The starting design is a 69-residue minibinder that lays two helices against the 60S ribosomal protein L18a-like of Teleopsis dalmanni.

Target sequence: MDMSKELKEYKVTGRKWLTRHRREAFLFYIHVFAANKREAKTAFWFYVEKMAGINRQAAHIFSCERIYVSSREKIRFAFWVTYPKRTGFRNTISIYKNKSVNNAVTKLLWHLGARRRALARIKVIFNVNTGFVSEYSP

Starting binder: DEEEDYKDFKEILKVFLESLKKVMKKRGIEVDVEKMRKEEEKEYKEEVKKGTFSFESFIFKFFRLILKN

Folding the sequences together gives this model.
Amino acid sequence: MDMSKELKEYKVTGRKWLTRHRREAFLFYIHVFAANKREAKTAFWFYVEKMAGINRQAAHIFSCERIYVSSREKIRFAFWVTYPKRTGFRNTISIYKNKSVNNAVTKLLWHLGARRRALARIKVIFNVNTGFVSEYSP
Amino acid sequence: DEEEDYKDFKEILKVFLESLKKVMKKRGIEVDVEKMRKEEEKEYKEEVKKGTFSFESFIFKFFRLILKN
């Protein structure tokens, strides 16, 4: 695990290409946690294709903005974590409340180390309290 | 092992439904969590019986529900 990599929050907004059947703008966004904008855009396509079923040929990235807002409220971060068992993998969702995703990841990694889950892998990180998508209609 | 997978499924489903309820409430939509829980558990059992269940597919289905709009 790369403990030196600091995650930042990005709002990545996509827009579906106009077609003869859809003439109105369709905007959608997702909040992703990544080390930089390049990784944020890559994560956006991974999640959007798998989660929303939007083909990356059918849309483009409209904007990618870093979110700096410091919340006074702690956020519930959910982590999909897998680790091996005798035949296959265990799947778990672990929740950590924190103001910062990096602090939540640090706590998770400490708990994984303390439980001797050295082969554990973090598959997905998401915010339990908010939706990932909002539609814009300019 | 089948029992462990079912335990994992139930725990993940609980987290998903709590998140979905909160998200839909902000959109002004009431979600019948117990009805959805029963439907998802029924579907899980059918998929396991057929050998077609995967945690990846289940988890991304949930995210699609949250991202839909």

The binder's first helix follows the target's strands, placing Asp8 against target Arg90 and hydrophobic side chains against target Ile93, Ile95 and Phe126. Its third helix spans Trp80, Val124 and Phe126 on the target's strands and Phe46, Lys50 and Met51 on a target helix. All structures and outcomes here are computed, with none measured. Each variant mutates the baseline, the best binder up to that point.

## Arg64 to Lys

Binder Arg64 rests on target Met51 and hydrogen-bonds to the backbone of target Lys50. What does Arg64 to Lys do?

The mutation is computed to be favorable and enters the baseline. Lysine keeps the positive charge and the Met51 contact but gives up the hydrogen bond, so the contacts alone do not explain the gain.

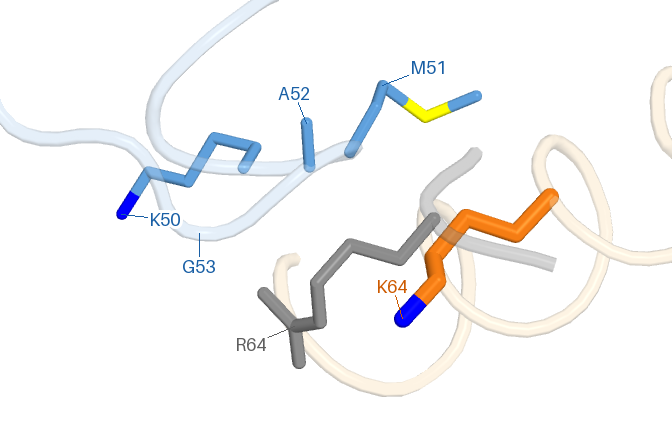
Arg64 to Lys is shown with the old side chain gray, the new one orange, and target residues, including Lys50 and Met51, blue. In every panel, a dashed line is a polar contact in that particular model; the text counts only contacts that most of the models share.

## Val15 to Leu

In the first helix, Val15 touches target Ile93 and Ile95. How does Val15 to Leu fare?

It brings a large predicted loss, and valine stays. Leucine reaches only Ile93, and the binder shifts, losing contacts with target Arg90, Asn91 and Val124. The longer side chain probably fits poorly between helix and strand.

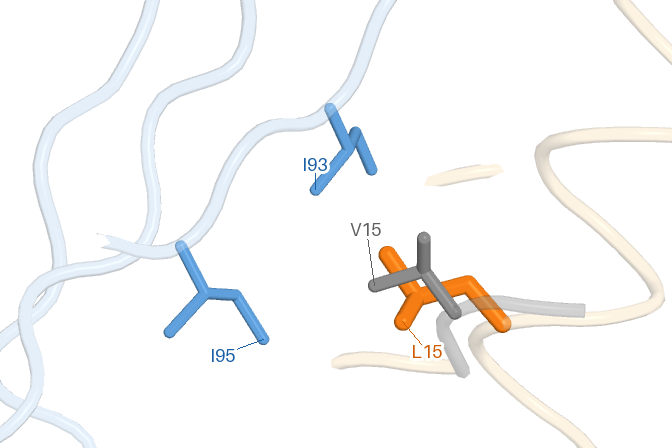
Val15 to Leu appears beside target Ile93 and Ile95.

## Glu4 to Trp

Near the start of the first helix, Glu4 lies against target Arg90. What follows from Glu4 to Trp?

The predicted effect is strongly negative, and the variant is dropped. It has no reliable modelled placement, so its contacts are unknown. A bulky neutral ring may suit this positively charged patch less than a carboxylate does.

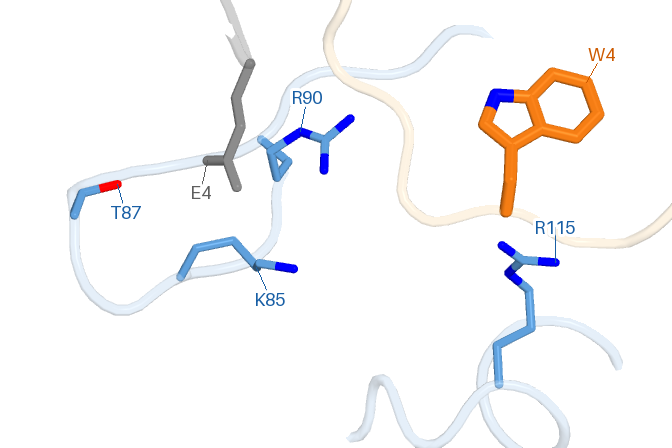
Glu4 to Trp is overlaid on the baseline pose near target Lys85, Thr87 and Arg90.

## Positions 1, 8 and 56

Binder Asp1 makes a backbone hydrogen bond to target Thr87. Binder Asp8 forms a salt bridge with target Arg90 and a hydrogen bond to the target's Asn91 backbone, while binder Glu56 pairs with target Lys50 and touches Trp80. What happens with Asp1 to Glu, Asp8 to Leu and Glu56 to Lys?

Together they are expected to hurt badly, and none is kept. The binder cannot be placed with confidence. Removing the acidic partners of Arg90 and Lys50 is a plausible cause, though no single mutation can be blamed.

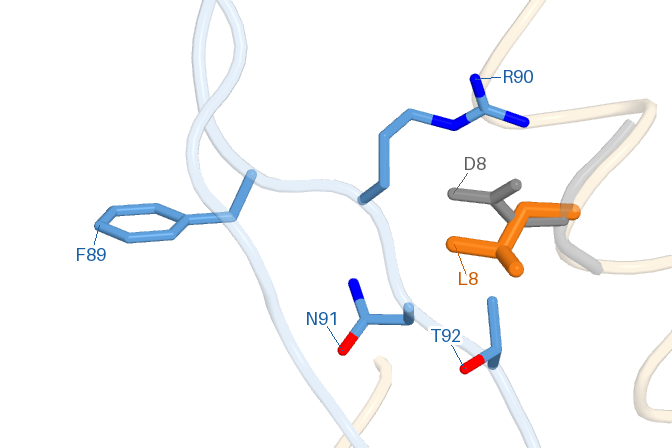
Asp8 to Leu is overlaid on the baseline pose beside target Arg90 and Asn91.

## Phe55 to Leu

Phe55, in the third helix, leans on target Asn91. Does Phe55 to Leu help or hurt?

It is predicted to destabilize the complex, so phenylalanine remains. Leucine touches target Trp80, Asn91, Thr92 and Ile93, but with the binder sitting differently. The ring may support the original arrangement, and additional neighbors need not mean a better fit.

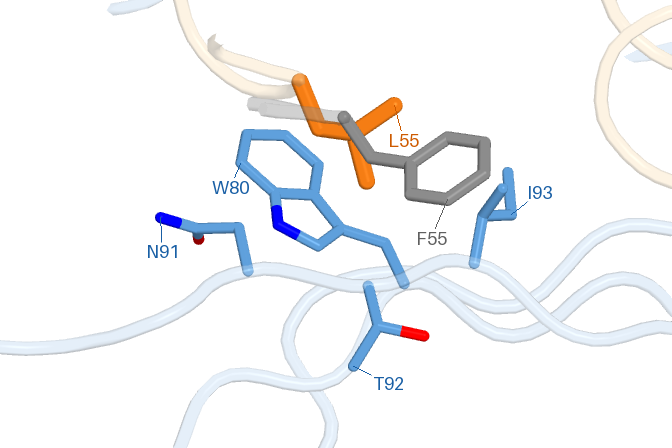
Phe55 to Leu is shown near target Trp80, Asn91 and Ile93, with the old binder laid onto the new pose.

## Phe63 to Met

Binder Phe63 sits against target Val124 and Phe126. What is the effect of Phe63 to Met?

The prediction is essentially unchanged, and the baseline stands. Methionine meets the same two residues, suggesting that a flexible hydrophobic chain can replace the ring. Elsewhere, binder Glu4 gains a salt bridge to target Lys85, while contacts with target Asn91 and Gly131 lapse.

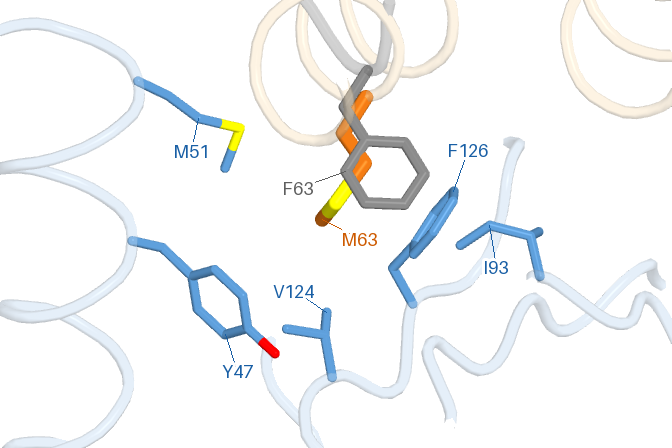
Phe63 to Met is drawn with target Met51, Val124 and Phe126.

## Positions 19 and 67

Binder Ser19 only grazes target Ile95, and binder Leu67 contacts target Met51, Gly131 and Val133. How do Ser19 to Ile and Leu67 to Phe fare together?

The pair gives a predicted gain, and both join the baseline. Ile19 settles against target Ile95 and Val128, while Phe67 covers target Met51, Phe126, Gly131 and Phe132. Binder Glu4 also pairs with target Lys85. Burying more hydrophobic surface probably helps, although the two contributions cannot be separated.

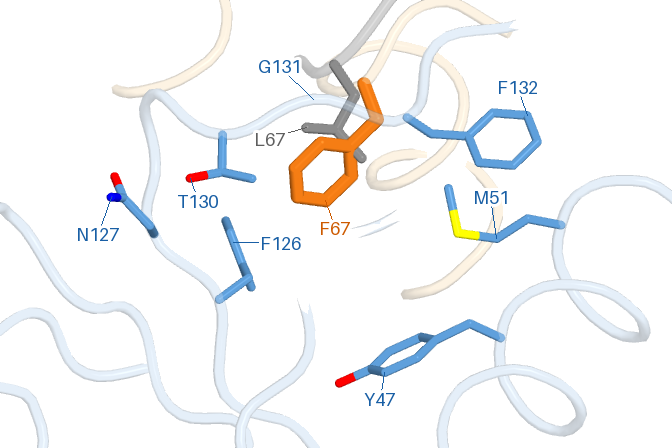
Leu67 to Phe appears among target Met51, Phe126, Gly131 and Phe132.

## Positions 64 and 69

Binder Lys64 touches target Met51, and the binder's terminal Asn69 brushes target Phe132 and Ser134. What comes of Lys64 to Ser with Asn69 to Val?

The computed effect is neutral, and neither is adopted. Both new residues touch target Met51, and serine hydrogen-bonds to its backbone. These additions may be offset as binder Ile19 leaves target Ile95 and binder Phe67 leaves target Gly131.

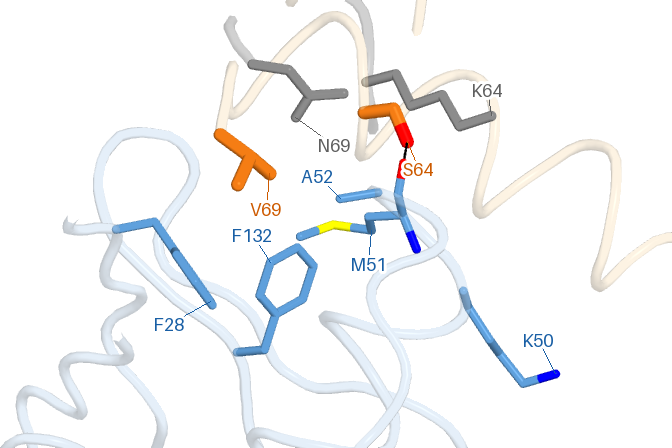
Lys64 to Ser and Asn69 to Val are shown with target Met51, Ala52 and Phe132.

## Positions 56 and 64

Binder Glu56 forms a salt bridge with target Lys50 and lies on Trp80, while binder Lys64 meets target Met51. What if Glu56 to Asp accompanies Lys64 to Ser?

This variant is computed to be unfavorable and is set aside. Aspartate still touches Trp80 but pairs with target Lys123 instead, and serine hardly reaches Met51. The shorter side chains may loosen the hold on the target helix, with either or both responsible.

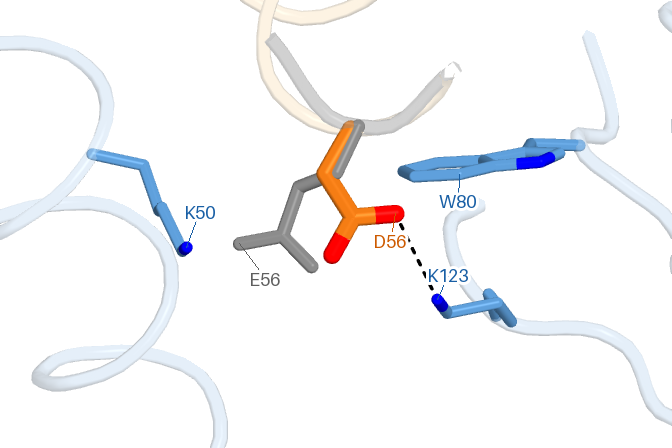
Glu56 to Asp is drawn with target Lys50, Trp80 and Lys123.

## Positions 59 and 63

Binder Ile59 rests on target Trp80, and binder Phe63 on target Met51, Val124 and Phe126. How does the complex respond to Ile59 to Gln and Phe63 to Leu?

The predicted effect is negative, leaving the baseline as it is. Glutamine adds target Val124 and leucine adds target Tyr47, but the binder shifts. Despite new polar contacts elsewhere, binder Phe16 and Ile19 lose target Ile93 and Ile95, respectively. A polar amide on hydrophobic surface may be costly, though its effect is not isolated.

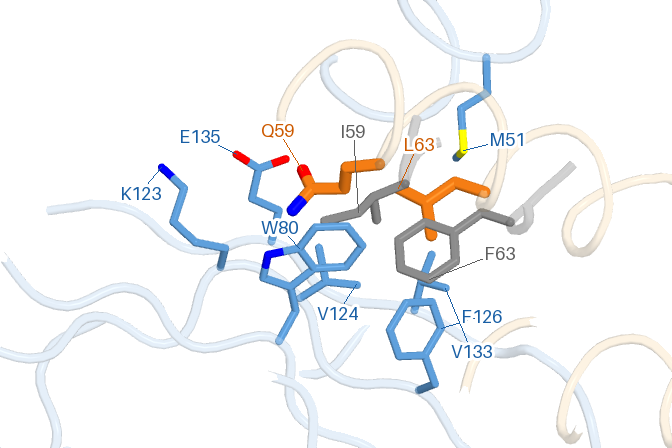
Ile59 to Gln and Phe63 to Leu appear near target Met51, Trp80, Val124 and Phe126.

## Lys68 to Ile

Lys68, in the binder's tail, has no lasting contact with the target. What does Lys68 to Ile change?

Predicted binding stays about level, so lysine is retained. Isoleucine reaches target Met51, Ala52 and Phe132, but binder Val15 loses target Ile93 and binder Ile19 loses target Ile95. Packing at the tail seems to be traded for packing along the first helix.

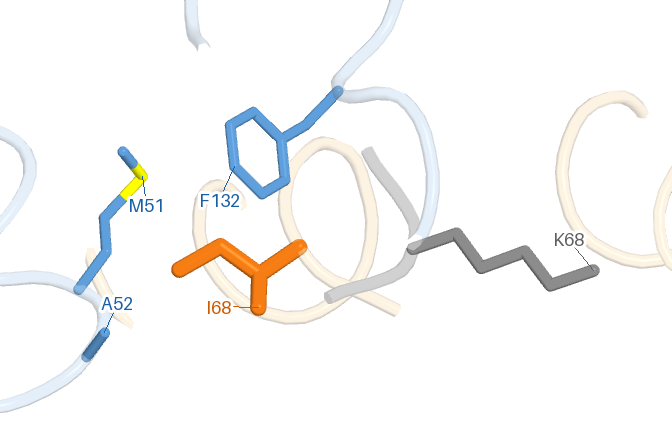
Lys68 to Ile is shown beside target Met51, Ala52 and Phe132.

## Phe55 to Tyr

Binder Phe55 still lies against target Asn91. What happens when Phe55 to Tyr adds a hydroxyl?

The mutation is expected to hurt and is not kept. Tyrosine holds the Asn91 contact, but binder Asp8 no longer packs against target Arg90, nor binder Glu56 against target Trp80. Accommodating the hydroxyl may disturb the surrounding fit.

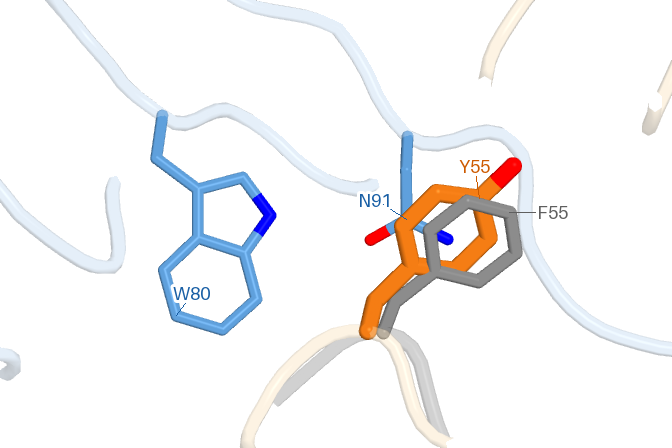
Phe55 to Tyr is drawn with target Trp80 and Asn91.

## Phe55 to Leu on the current baseline

With Ile19 and Phe67 now in the binder, how does Phe55 to Leu fare at the contact with target Asn91?

A large predicted loss keeps phenylalanine in place. Leucine still touches Asn91, but binder Glu4 loses target Lys85 and Arg90, and moving binder Lys7 away from the like-charged Arg90 apparently does not compensate. The leucine and tyrosine results together suggest that phenylalanine's particular shape helps seat the binder.

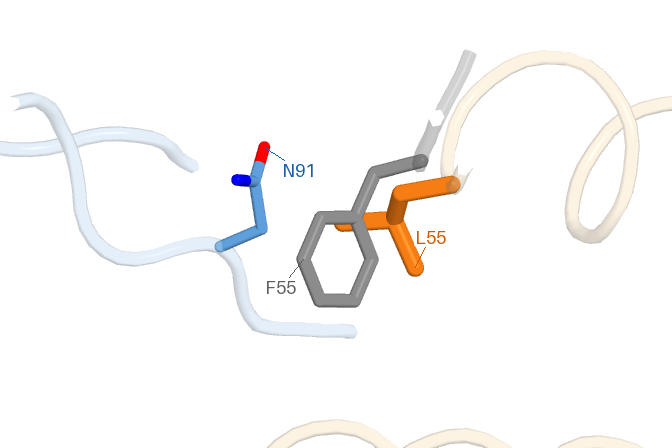
Phe55 to Leu appears next to target Asn91.

## Positions 4 and 12

Binder Glu4 pairs with target Lys85 and touches Arg90, while binder Ile12 lies along target Asn91, Thr92 and Ile93. What results from Glu4 to Asp with Ile12 to His?

The pair is computed to be strongly unfavorable and is discarded. No trustworthy pose emerges. The shorter acid may miss its partners, or the polar histidine ring may fit the strand poorly, but neither explanation is tested alone.

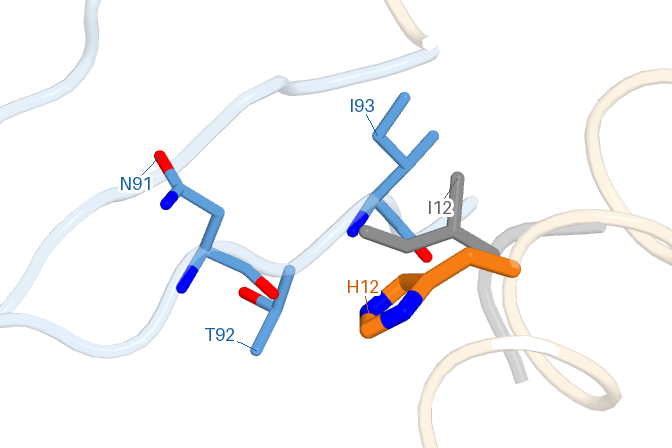
Ile12 to His is shown with target Asn91, Thr92 and Ile93.

## Positions 1, 16 and 69

Binder Asp1 now makes a backbone hydrogen bond to target Lys85, binder Phe16 touches target Ile93, and binder Asn69 skims target Phe132 and Ser134. What do Asp1 to Ser, Phe16 to Leu and Asn69 to Val do together?

They are predicted to stabilize the complex, and all are carried forward. Serine lightly touches target Thr87, leucine keeps Ile93, and valine lies on target Met51 and Ala52, while binder Glu4 loses its salt bridge to Lys85. Valine's hydrophobic contact may contribute, but it also appears in an earlier neutral pair, so the credit belongs to the combination.

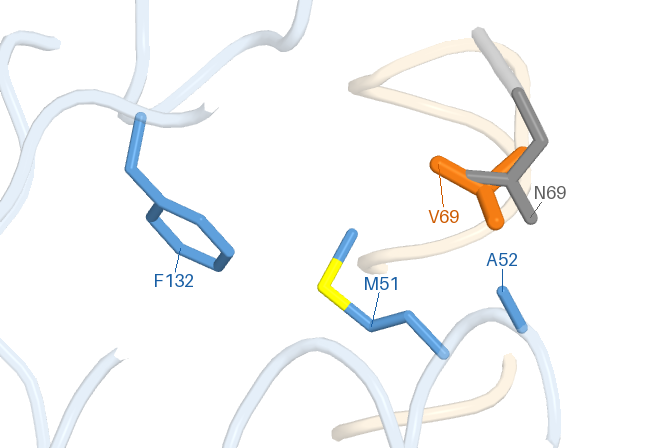
Asn69 to Val is drawn beside target Met51, Ala52 and Phe132.

## Positions 4, 60 and 67

Binder Glu4 touches target Arg90. Binder Phe60 nestles among target Phe46, Tyr47, Lys50, Met51 and Trp80, and binder Phe67 covers target Met51, Phe126, Gly131 and Phe132. What is the effect of Glu4 to Tyr, Phe60 to Tyr and Phe67 to Gln?

The combination is expected to hurt greatly and is not adopted. Tyr4 keeps target Arg90, but Tyr60 loses target Phe46. Gln67 gives up target Phe126 and Gly131 while hydrogen-bonding to the target's Val133 backbone. Polar groups in hydrophobic sites and the lost negative charge may all contribute.

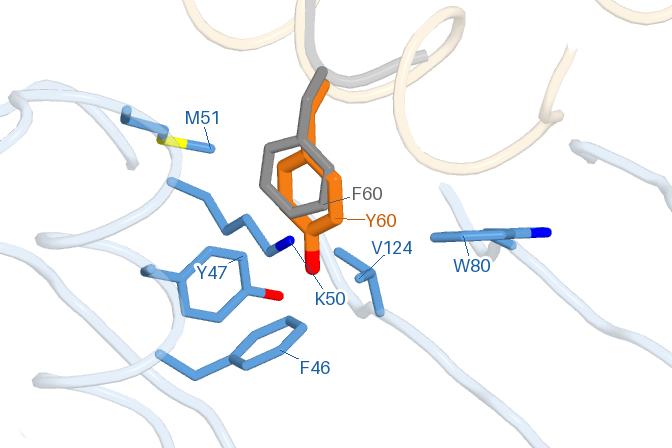
Phe60 to Tyr appears among target Phe46, Tyr47, Lys50, Met51 and Trp80.

## What the target favors

The best design carries Asp1 to Ser, Phe16 to Leu, Ser19 to Ile, Arg64 to Lys, Leu67 to Phe and Asn69 to Val. It shows a large predicted gain over the start, with a confidently modelled interface.

Final binder: SEEEDYKDFKEILKVLLEILKKVMKKRGIEVDVEKMRKEEEKEYKEEVKKGTFSFESFIFKFFKLIFKV

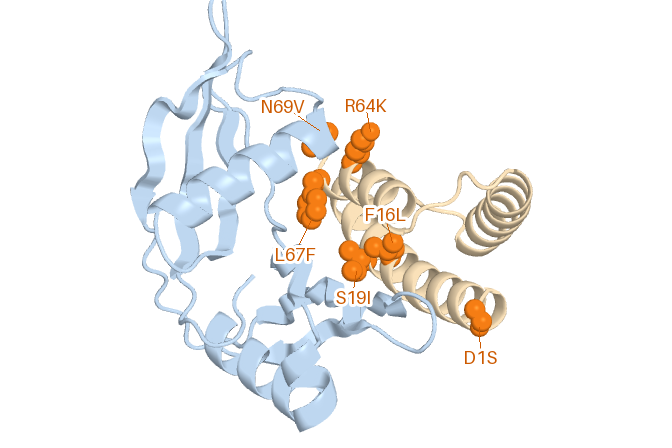
The final complex shows the target in pale blue, the binder in pale orange and the mutated side chains as orange spheres.

Along the binder's first helix, the predictions favor acidic Glu4 and Asp8 near target Arg90, followed by aliphatic Ile12, Val15, Leu16 and Ile19 along the target strand bearing Ile93 and Ile95. In the third helix, they favor Phe55 at target Asn91, Glu56 within reach of target Lys50, and hydrophobic residues at 59, 60, 63 and 67 over target Met51, Trp80, Val124, Phe126 and Phe132. Binder position 63 accepts methionine, 64 prefers lysine to arginine, and 69 accommodates valine. Many of these preferences rest on combined mutations and remain tentative.

The predictions disfavor tryptophan at binder position 4, leucine at 15, and leucine or tyrosine at 55, as well as combinations that remove the interface acids or put polar groups into the hydrophobic face. They give little reward for new contacts that come at the expense of the first helix's packing on target Ile93 and Ile95.